Biochemist: The target is the bacterial chromophore lyase CpcT/CpeT: MTATIGHFLQNLCGEYSNQKQAFENPPLFAHIFLRYKPIEHLQPGSILLEQTYAVDPKHPYRLRVIRAEELTSGIIKLWNHTFKEPDRFSSATFDQDCREKIREEDLILLDHCHYQVRQLDDGFHGELEPGCRCIVRRDGKETYLVSSFHLQGDELSTLDRGHDPQTHDRCWGSIAGKFHFQRISHWAENIPETWL

The starting minibinder is: SILEKVEEIIEIIEIIKIILGDALNALEEAIFELQEKEEKGKSSKKKKKIKKKLIEIYKIIRKINEKMHNIYEKLLKIEEELEEEEEQ

Folding the sequences together gives this model.
């Protein structure tokens, strides 16, 4: 694992909240948590990604595993995976016994849903690979994901939108621009030294 | 005129978006109050079931709010097109 990946993961891993934004803009921004937790027993660079409504803290609405790989100096690929049975791992972020049960056969690689992350002077910027081919099903309909994030210090901004593949109209996601998160718990120390 | 009717619909949608925001605020307050009672051991089986139902309603209203905003954006584009046509 390279120094660039180590630096990225040390900044990324934690719990993030958009509480201030959501409180000030309730119709435009739901109050959610975004959590990045290292999974020590899986291959190096394996991070559990959790997205959860604040009003429903025990039932994440999205659960993923991302894996960091440096492509060239300053460019990281995040290989995106979903769970075959996500309900089995809904408590994995905070319950070590649950998290330790995650196995490779529980995961499915999400073709066309990977991110490319660039190191910048003031942080990291990630974007979903191009082509409008990352399909996310919502309410029984297929949409394609447009997604990006910017990580700077303890601040994380994200943009996630689903679009109709035929009309390209936004079906779901950010109505009024980026979600703005503040890191409220920092989990850099949970990263195994062998990954660094 | 068609333009005048589209403008009237836009104004109605703006009001609906405000009302949905108020409903979301009230739902959040109710859900967090029930959650606080659970954490303090002052809840009941009936109140826990009510909380679950309110969470479901909250998620539905979030989806409705998304759709209303999508309608709003489409109406703004239609209004722009009609204004351009009348300039000719």

Structural biologist: All structures and binding effects here are computed predictions, with no experimental measurements behind them.

Biochemist: The first round mutates the binder's Phe32 to Tyr and Asn65 to Trp. What happens?

Structural biologist: Computed binding is essentially unchanged, so the starting design remains the baseline. Trp65 lies against the target's Pro27, Leu28 and Ile175, but gives up Asn65's hydrogen bond to the Pro27 backbone. Tyr32 keeps target Val55 and loses Ala54, and binder Arg62 loses its bond to target Pro26. Gains and losses may cancel.

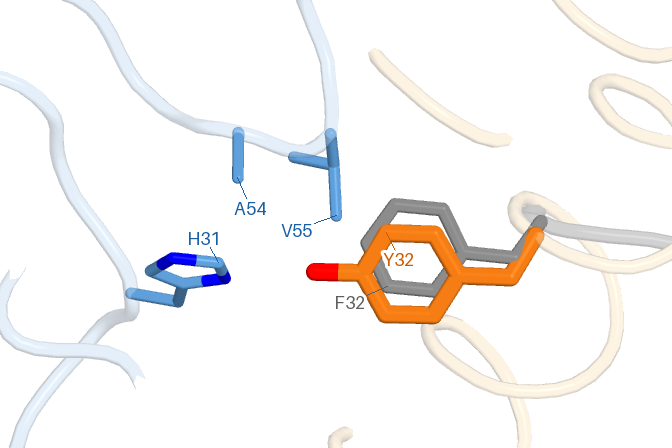
Phe32 to Tyr beside His31, Ala54 and Val55, with the old side chain gray, the new one orange and target residues blue. Only one of the repeated predictions is pictured each time, with dashes for its possible hydrogen bonds; the description keeps to bonds found in a majority of the models.

Biochemist: What about Asn65 to Asp with Glu73 to Asp?

Structural biologist: The calculation disfavors the pair. Asp73 preserves the salt bridge to target Arg170, while Asp65 only grazes target Pro27. A carboxylate cannot donate a hydrogen bond to a backbone carbonyl as asparagine can, which may contribute.

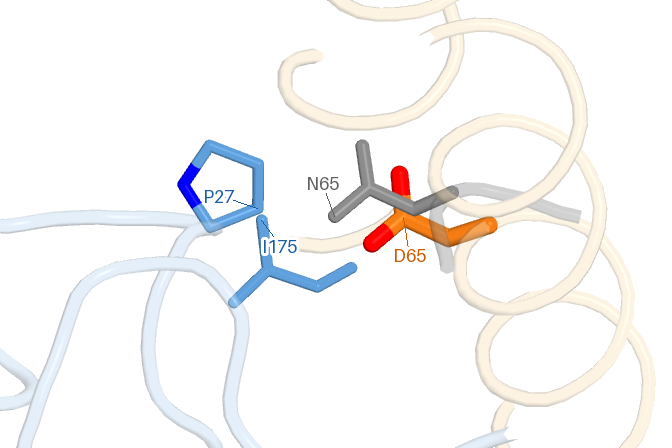
Asn65 to Asp, with target Pro27 and Ile175.

Biochemist: And Ile57 to Ala on its own?

Structural biologist: Computed binding goes up, and this becomes the baseline. Neither side chain, on the binder's second helix, makes steady contact with the target, so the contacts don't explain the gain.

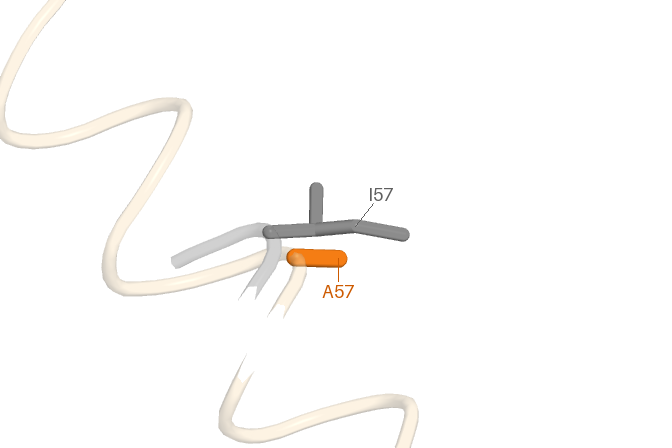
Ile57 to Ala, with no target residue close enough to draw.

Biochemist: Next come Gly21 to Leu, Phe32 to Arg and Arg62 to Gln.

Structural biologist: They are predicted to weaken binding sharply, and no reliable complex emerges. In the baseline, Phe32 covers the target's Ala54 and Val55, Arg62 hydrogen-bonds to its backbone at Pro26 and Pro27, and Gly21 skims Pro27. Charge on a nonpolar patch, shorter reach or added bulk could each be responsible.

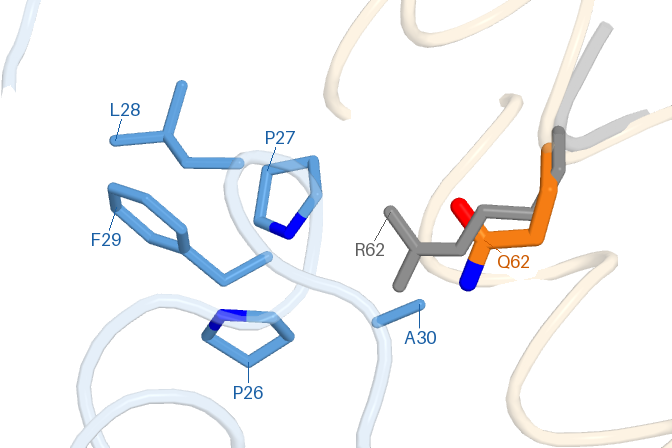
Arg62 to Gln beside the target loop from Pro26 to Ala30.

Biochemist: How do Glu28 to Leu and Arg62 to Ser fare?

Structural biologist: Computed binding falls steeply, again without a trustworthy placement of the binder. Glu28 only brushes target Val55 in the baseline, so suspicion falls on Ser62, probably too short to reach the backbone that arginine holds. Still, neither mutation is isolated.

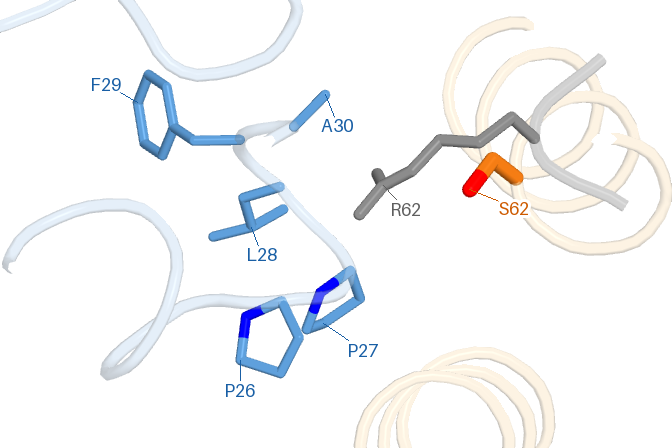
Arg62 to Ser, with target residues Pro26 through Ala30.

Biochemist: Suppose Ile31 goes to Met, Lys59 to Gln and Glu73 to Asp.

Structural biologist: That combination is disfavored by the calculation. Met31 still meets target Val55, and Asp73 still pairs with target Arg170. Neutral Gln59, however, rests on the target's Tyr53 and abandons lysine's salt bridge to Asp56. That loss plausibly outweighs the contacts gained elsewhere.

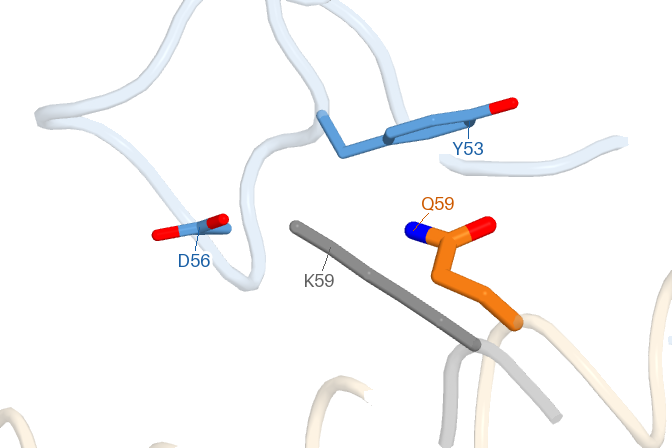
Lys59 to Gln near target Tyr53 and Asp56.

Biochemist: What do Arg62 to Tyr and Asn70 to Glu do?

Structural biologist: Computed binding goes down. Tyr62 retains contact with target Ala30 but not the backbone hydrogen bonds. Asn70 bonds to the target's Arg170 and Cys171 backbone, whereas Glu70 finds no lasting partner, even with a positive charge nearby. Either loss could matter.

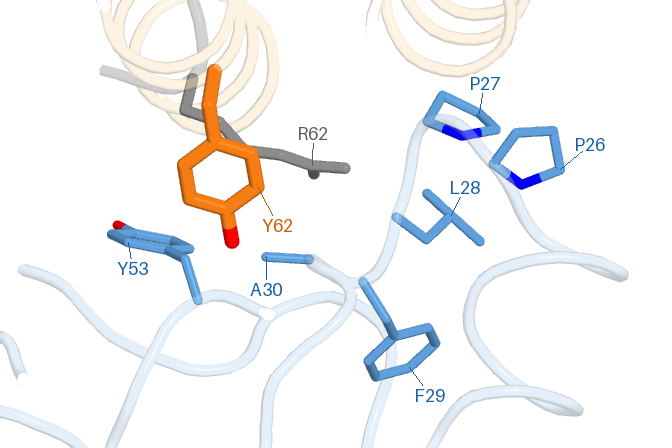
Arg62 to Tyr, with target Pro26 through Ala30 and Tyr53.

Biochemist: Then Asn25 to Leu, Lys59 to Tyr and Glu73 to Asp?

Structural biologist: The trio is predicted to strengthen binding and becomes the baseline. Tyr59 trades the salt bridge to target Asp56 for a hydrogen bond, while lying against both that residue and Tyr53. Leu25 offers target Pro26 a nonpolar neighbor, and Asp73 keeps Arg170. Binder Glu28 and Phe32 also engage target His31. Tyrosine's mix of ring and hydroxyl looks well suited, though the credit is shared.

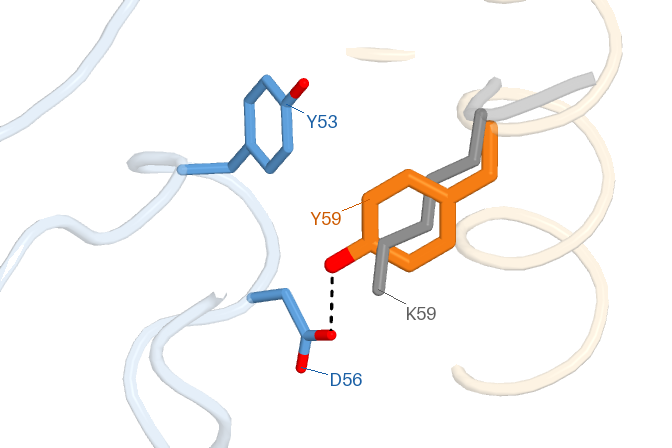
Lys59 to Tyr beside target Tyr53 and Asp56.

Biochemist: Take Gly21 to Met, Ile55 to His and Tyr59 to His.

Structural biologist: The calculation strongly disfavors them and cannot place the binder with confidence. Baseline Ile55 and Tyr59 both lean on target Asp56, and histidines may not reproduce that fit. Met21 might also crowd the target's Pro26 and Pro27, which glycine just skirts.

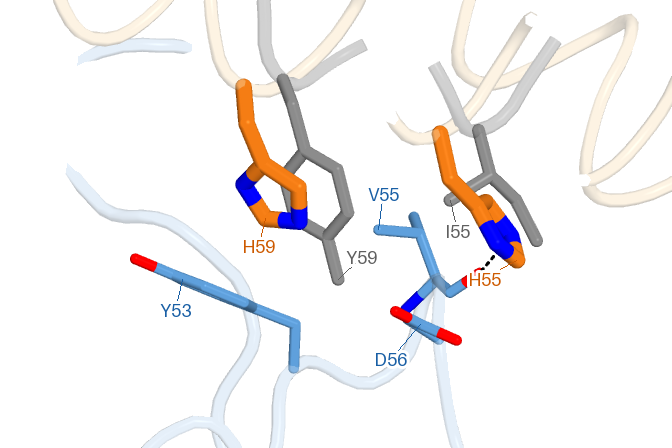
Ile55 to His and Tyr59 to His, with target Tyr53, Val55 and Asp56.

Biochemist: What follows from Leu25 to Gln and Lys77 to Arg?

Structural biologist: There is no clear change in computed binding, and the baseline stays. Gln25 lets go of target Pro26, Arg77 lacks lysine's salt bridge to target Asp169, and the contacts with target His31 fade. Apparently these are dispensable here.

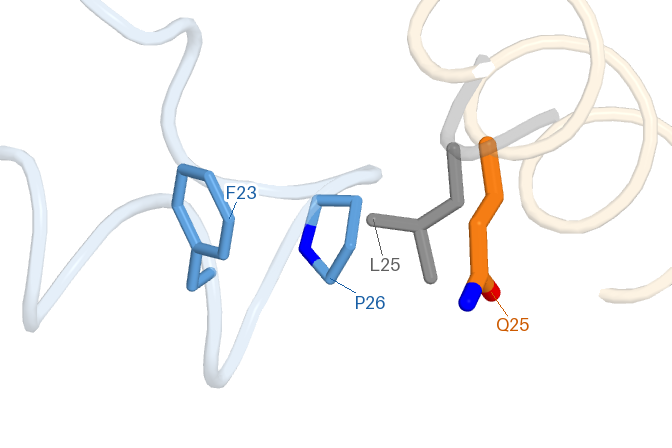
Leu25 to Gln near target Phe23 and Pro26.

Biochemist: And Leu25 to Trp with Glu66 to Asp?

Structural biologist: These are predicted to weaken binding, although Trp25 reaches target Phe23 as well as Pro26. Glu66 forms a salt bridge with the target's Arg138 and rests on Trp172; the shorter Asp66 turns to Arg170 instead. Glutamate's reach may matter, but the target His31 contacts also disappear.

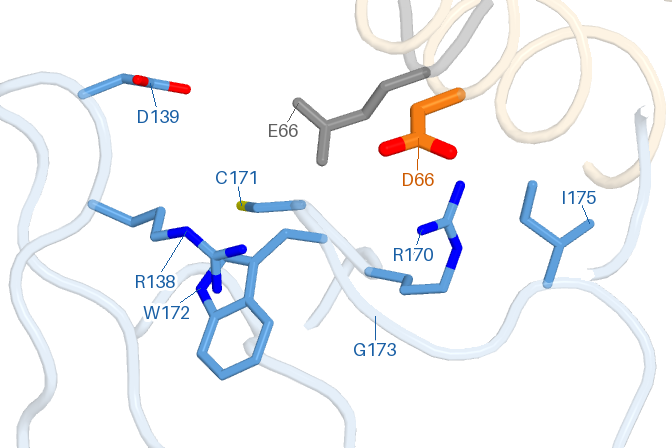
Glu66 to Asp, with target Arg138, Asp139, Arg170 and Trp172 among the residues drawn.

Biochemist: How about Glu28 to Thr, Lys63 to Glu and Asn65 to Asp?

Structural biologist: Computed binding drops heavily, leaving no dependable model of the complex. In the baseline, Glu28 hydrogen-bonds to target His31, Lys63 pairs with target Asp139, and Asn65 bonds to the target's Pro27 backbone. All are altered together, so the cause is unresolved.

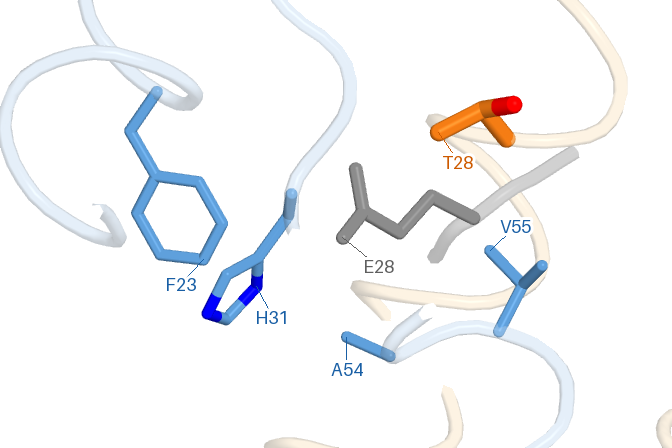
Glu28 to Thr, with target Phe23, His31, Ala54 and Val55.

Biochemist: Now aromatics: Glu28 to Tyr, Arg62 to Phe and Glu66 to Tyr.

Structural biologist: The set is strongly disfavored by the calculation. Tyr28 adds target Phe23 and still bonds to His31, while Tyr66 spreads over the target's Trp172, Gly173 and Ile175. But the salt bridge to target Arg138 is gone, and Phe62 cannot hydrogen-bond to the Pro26 backbone. Extra packing seems a poor substitute for those polar links.

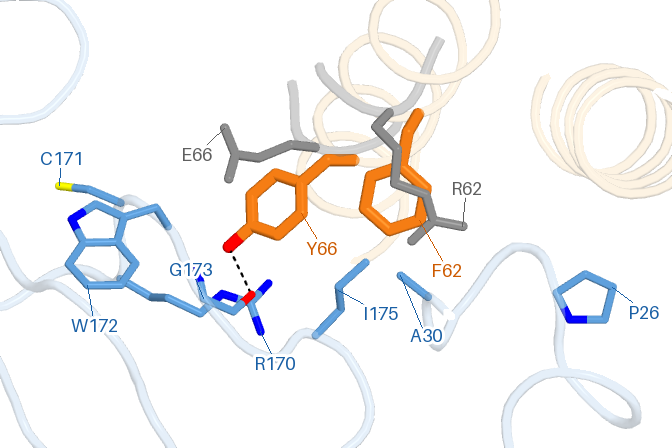
Glu66 to Tyr and Arg62 to Phe, with target residues including Pro26, Ala30, Trp172 and Ile175.

Biochemist: What comes of Leu24 to Glu and Gln35 to Met?

Structural biologist: The calculation favors them, and both join the baseline. Met35 replaces glutamine's hydrogen bond to the target's Val55 backbone with packing against Pro57, a natural partner for a flexible nonpolar chain. Glu24, like leucine, only skims the target's Pro26 loop. Binder Tyr58 gains target Tyr53, and Arg62 shifts its bond from Pro26 to Pro27, so a small repositioning may contribute.

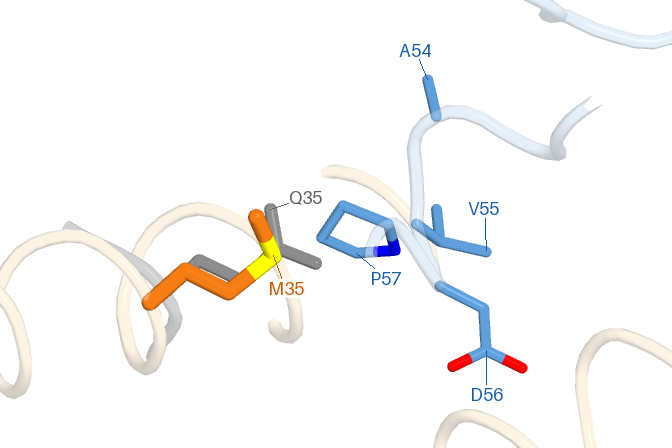
Gln35 to Met beside target Ala54, Val55, Asp56 and Pro57.

Biochemist: What does Tyr59 to Val do alone?

Structural biologist: It is predicted to weaken binding greatly. Valine hardly reaches target Tyr53 and loses both the packing and the hydrogen bond with Asp56. As a single mutation, it shows that this position matters, probably calling for length and a hydrogen-bond donor.

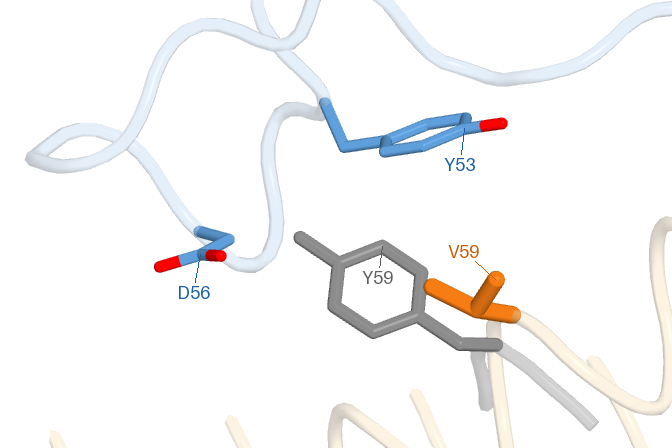
Tyr59 to Val, with target Tyr53 and Asp56.

Biochemist: And Glu28 to Ile with Asn65 to Asp?

Structural biologist: Computed binding goes far down. Ile28 keeps target Val55 but cannot hydrogen-bond to His31, and Asp65 slips away from target Pro27. Binder Phe32 and Tyr58 lose contacts too. Asp65 has appeared only in disfavored designs, though never by itself.

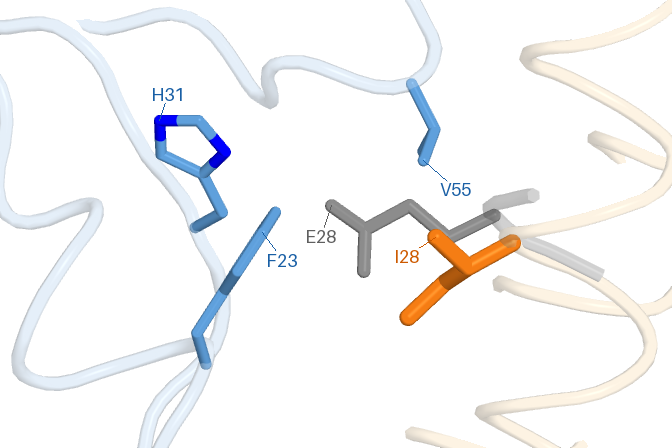
Glu28 to Ile near target Phe23, His31 and Val55.

Biochemist: Consider Lys63 to Glu with Asp73 to Glu.

Structural biologist: Predicted binding holds about level, and the baseline is retained. Glu63 forfeits the salt bridge to target Asp139, while Glu73 maintains the one to Arg170. Either acid seems to serve at 73, and the charge reversal at 63 probably doesn't explain the earlier steep drop on its own.

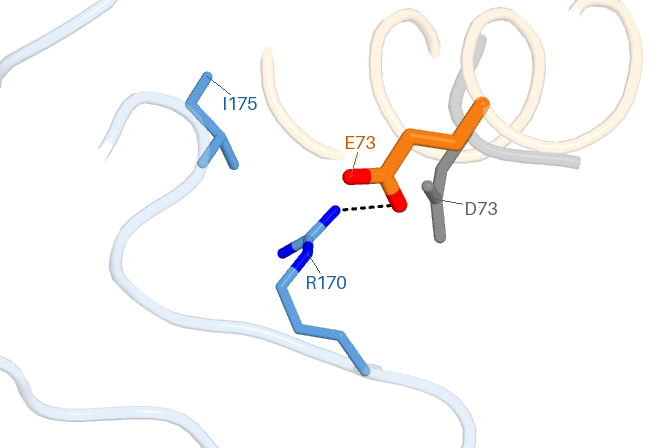
Asp73 to Glu, with target Arg170 and Ile175.

Biochemist: What about Glu29 to Phe and His69 to Leu?

Structural biologist: Computed binding rises, making this the new baseline. Glu29 has no steady partner, but Phe29 settles against target Phe23, joined by binder Leu25 and Phe32. Leu69 keeps histidine's contact with target Ile175 and adds Leu28. Covering these nonpolar surfaces likely helps, even though binder Asn65 loses its backbone hydrogen bond; the two contributions can't be separated.

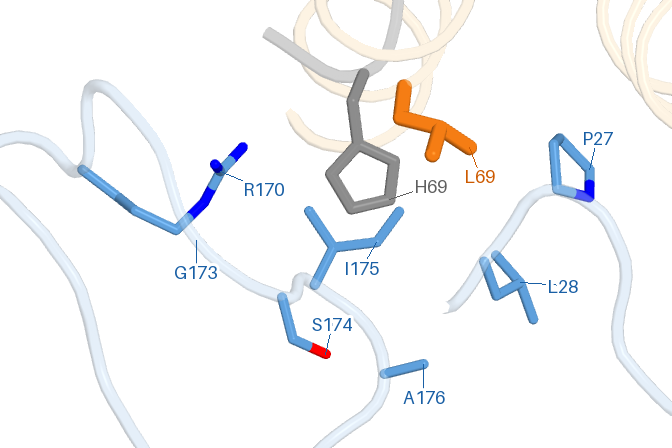
His69 to Leu, with target residues including Pro27, Leu28, Arg170 and Ile175.

Biochemist: Which design comes out best overall?

Structural biologist: That last one, with a confidently modelled interface and predicted binding far above the start. It carries Leu24 to Glu, Asn25 to Leu, Glu29 to Phe, Gln35 to Met, Ile57 to Ala, Lys59 to Tyr, His69 to Leu and Glu73 to Asp.

Its sequence is: SILEKVEEIIEIIEIIKIILGDAELALEFAIFELMEKEEKGKSSKKKKKIKKKLIEAYYIIRKINEKMLNIYDKLLKIEEELEEEEEQ

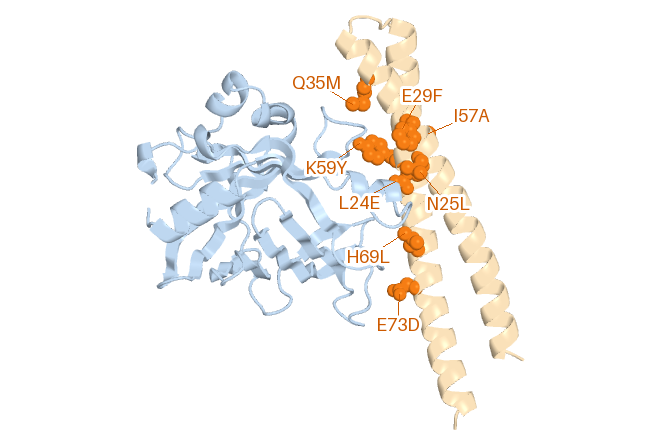
The final complex, with the target pale blue, the binder pale orange and side chains that differ from the start as orange spheres.

Biochemist: So what does this target want from a binder?

Structural biologist: The predictions favor nonpolar cover combined with well-placed polar side chains. On the binder's first helix, Leu25, Phe29 and Phe32 gather around target Phe23, while Ile31, Phe32 and Met35 cover Val55, with Met35 extending to Pro57. Glu28 supplies a hydrogen bond to target His31.

On the second helix, the clearest preference is Tyr59, packing against target Tyr53 and bonding to Asp56. The favored designs also keep long, hydrogen-bonding Arg62 at the target's proline loop, Glu66 opposite Arg138, and Asn70 with an acid at 73 facing Arg170. Leucine at 69 suits target Leu28 and Ile175.

Above all, the calculations argue against shrinking Tyr59 to valine. With less certainty, since these mutations always come with others, they discourage replacing Glu28, Arg62 or Glu66, enlarging Gly21, or putting aspartate at 65.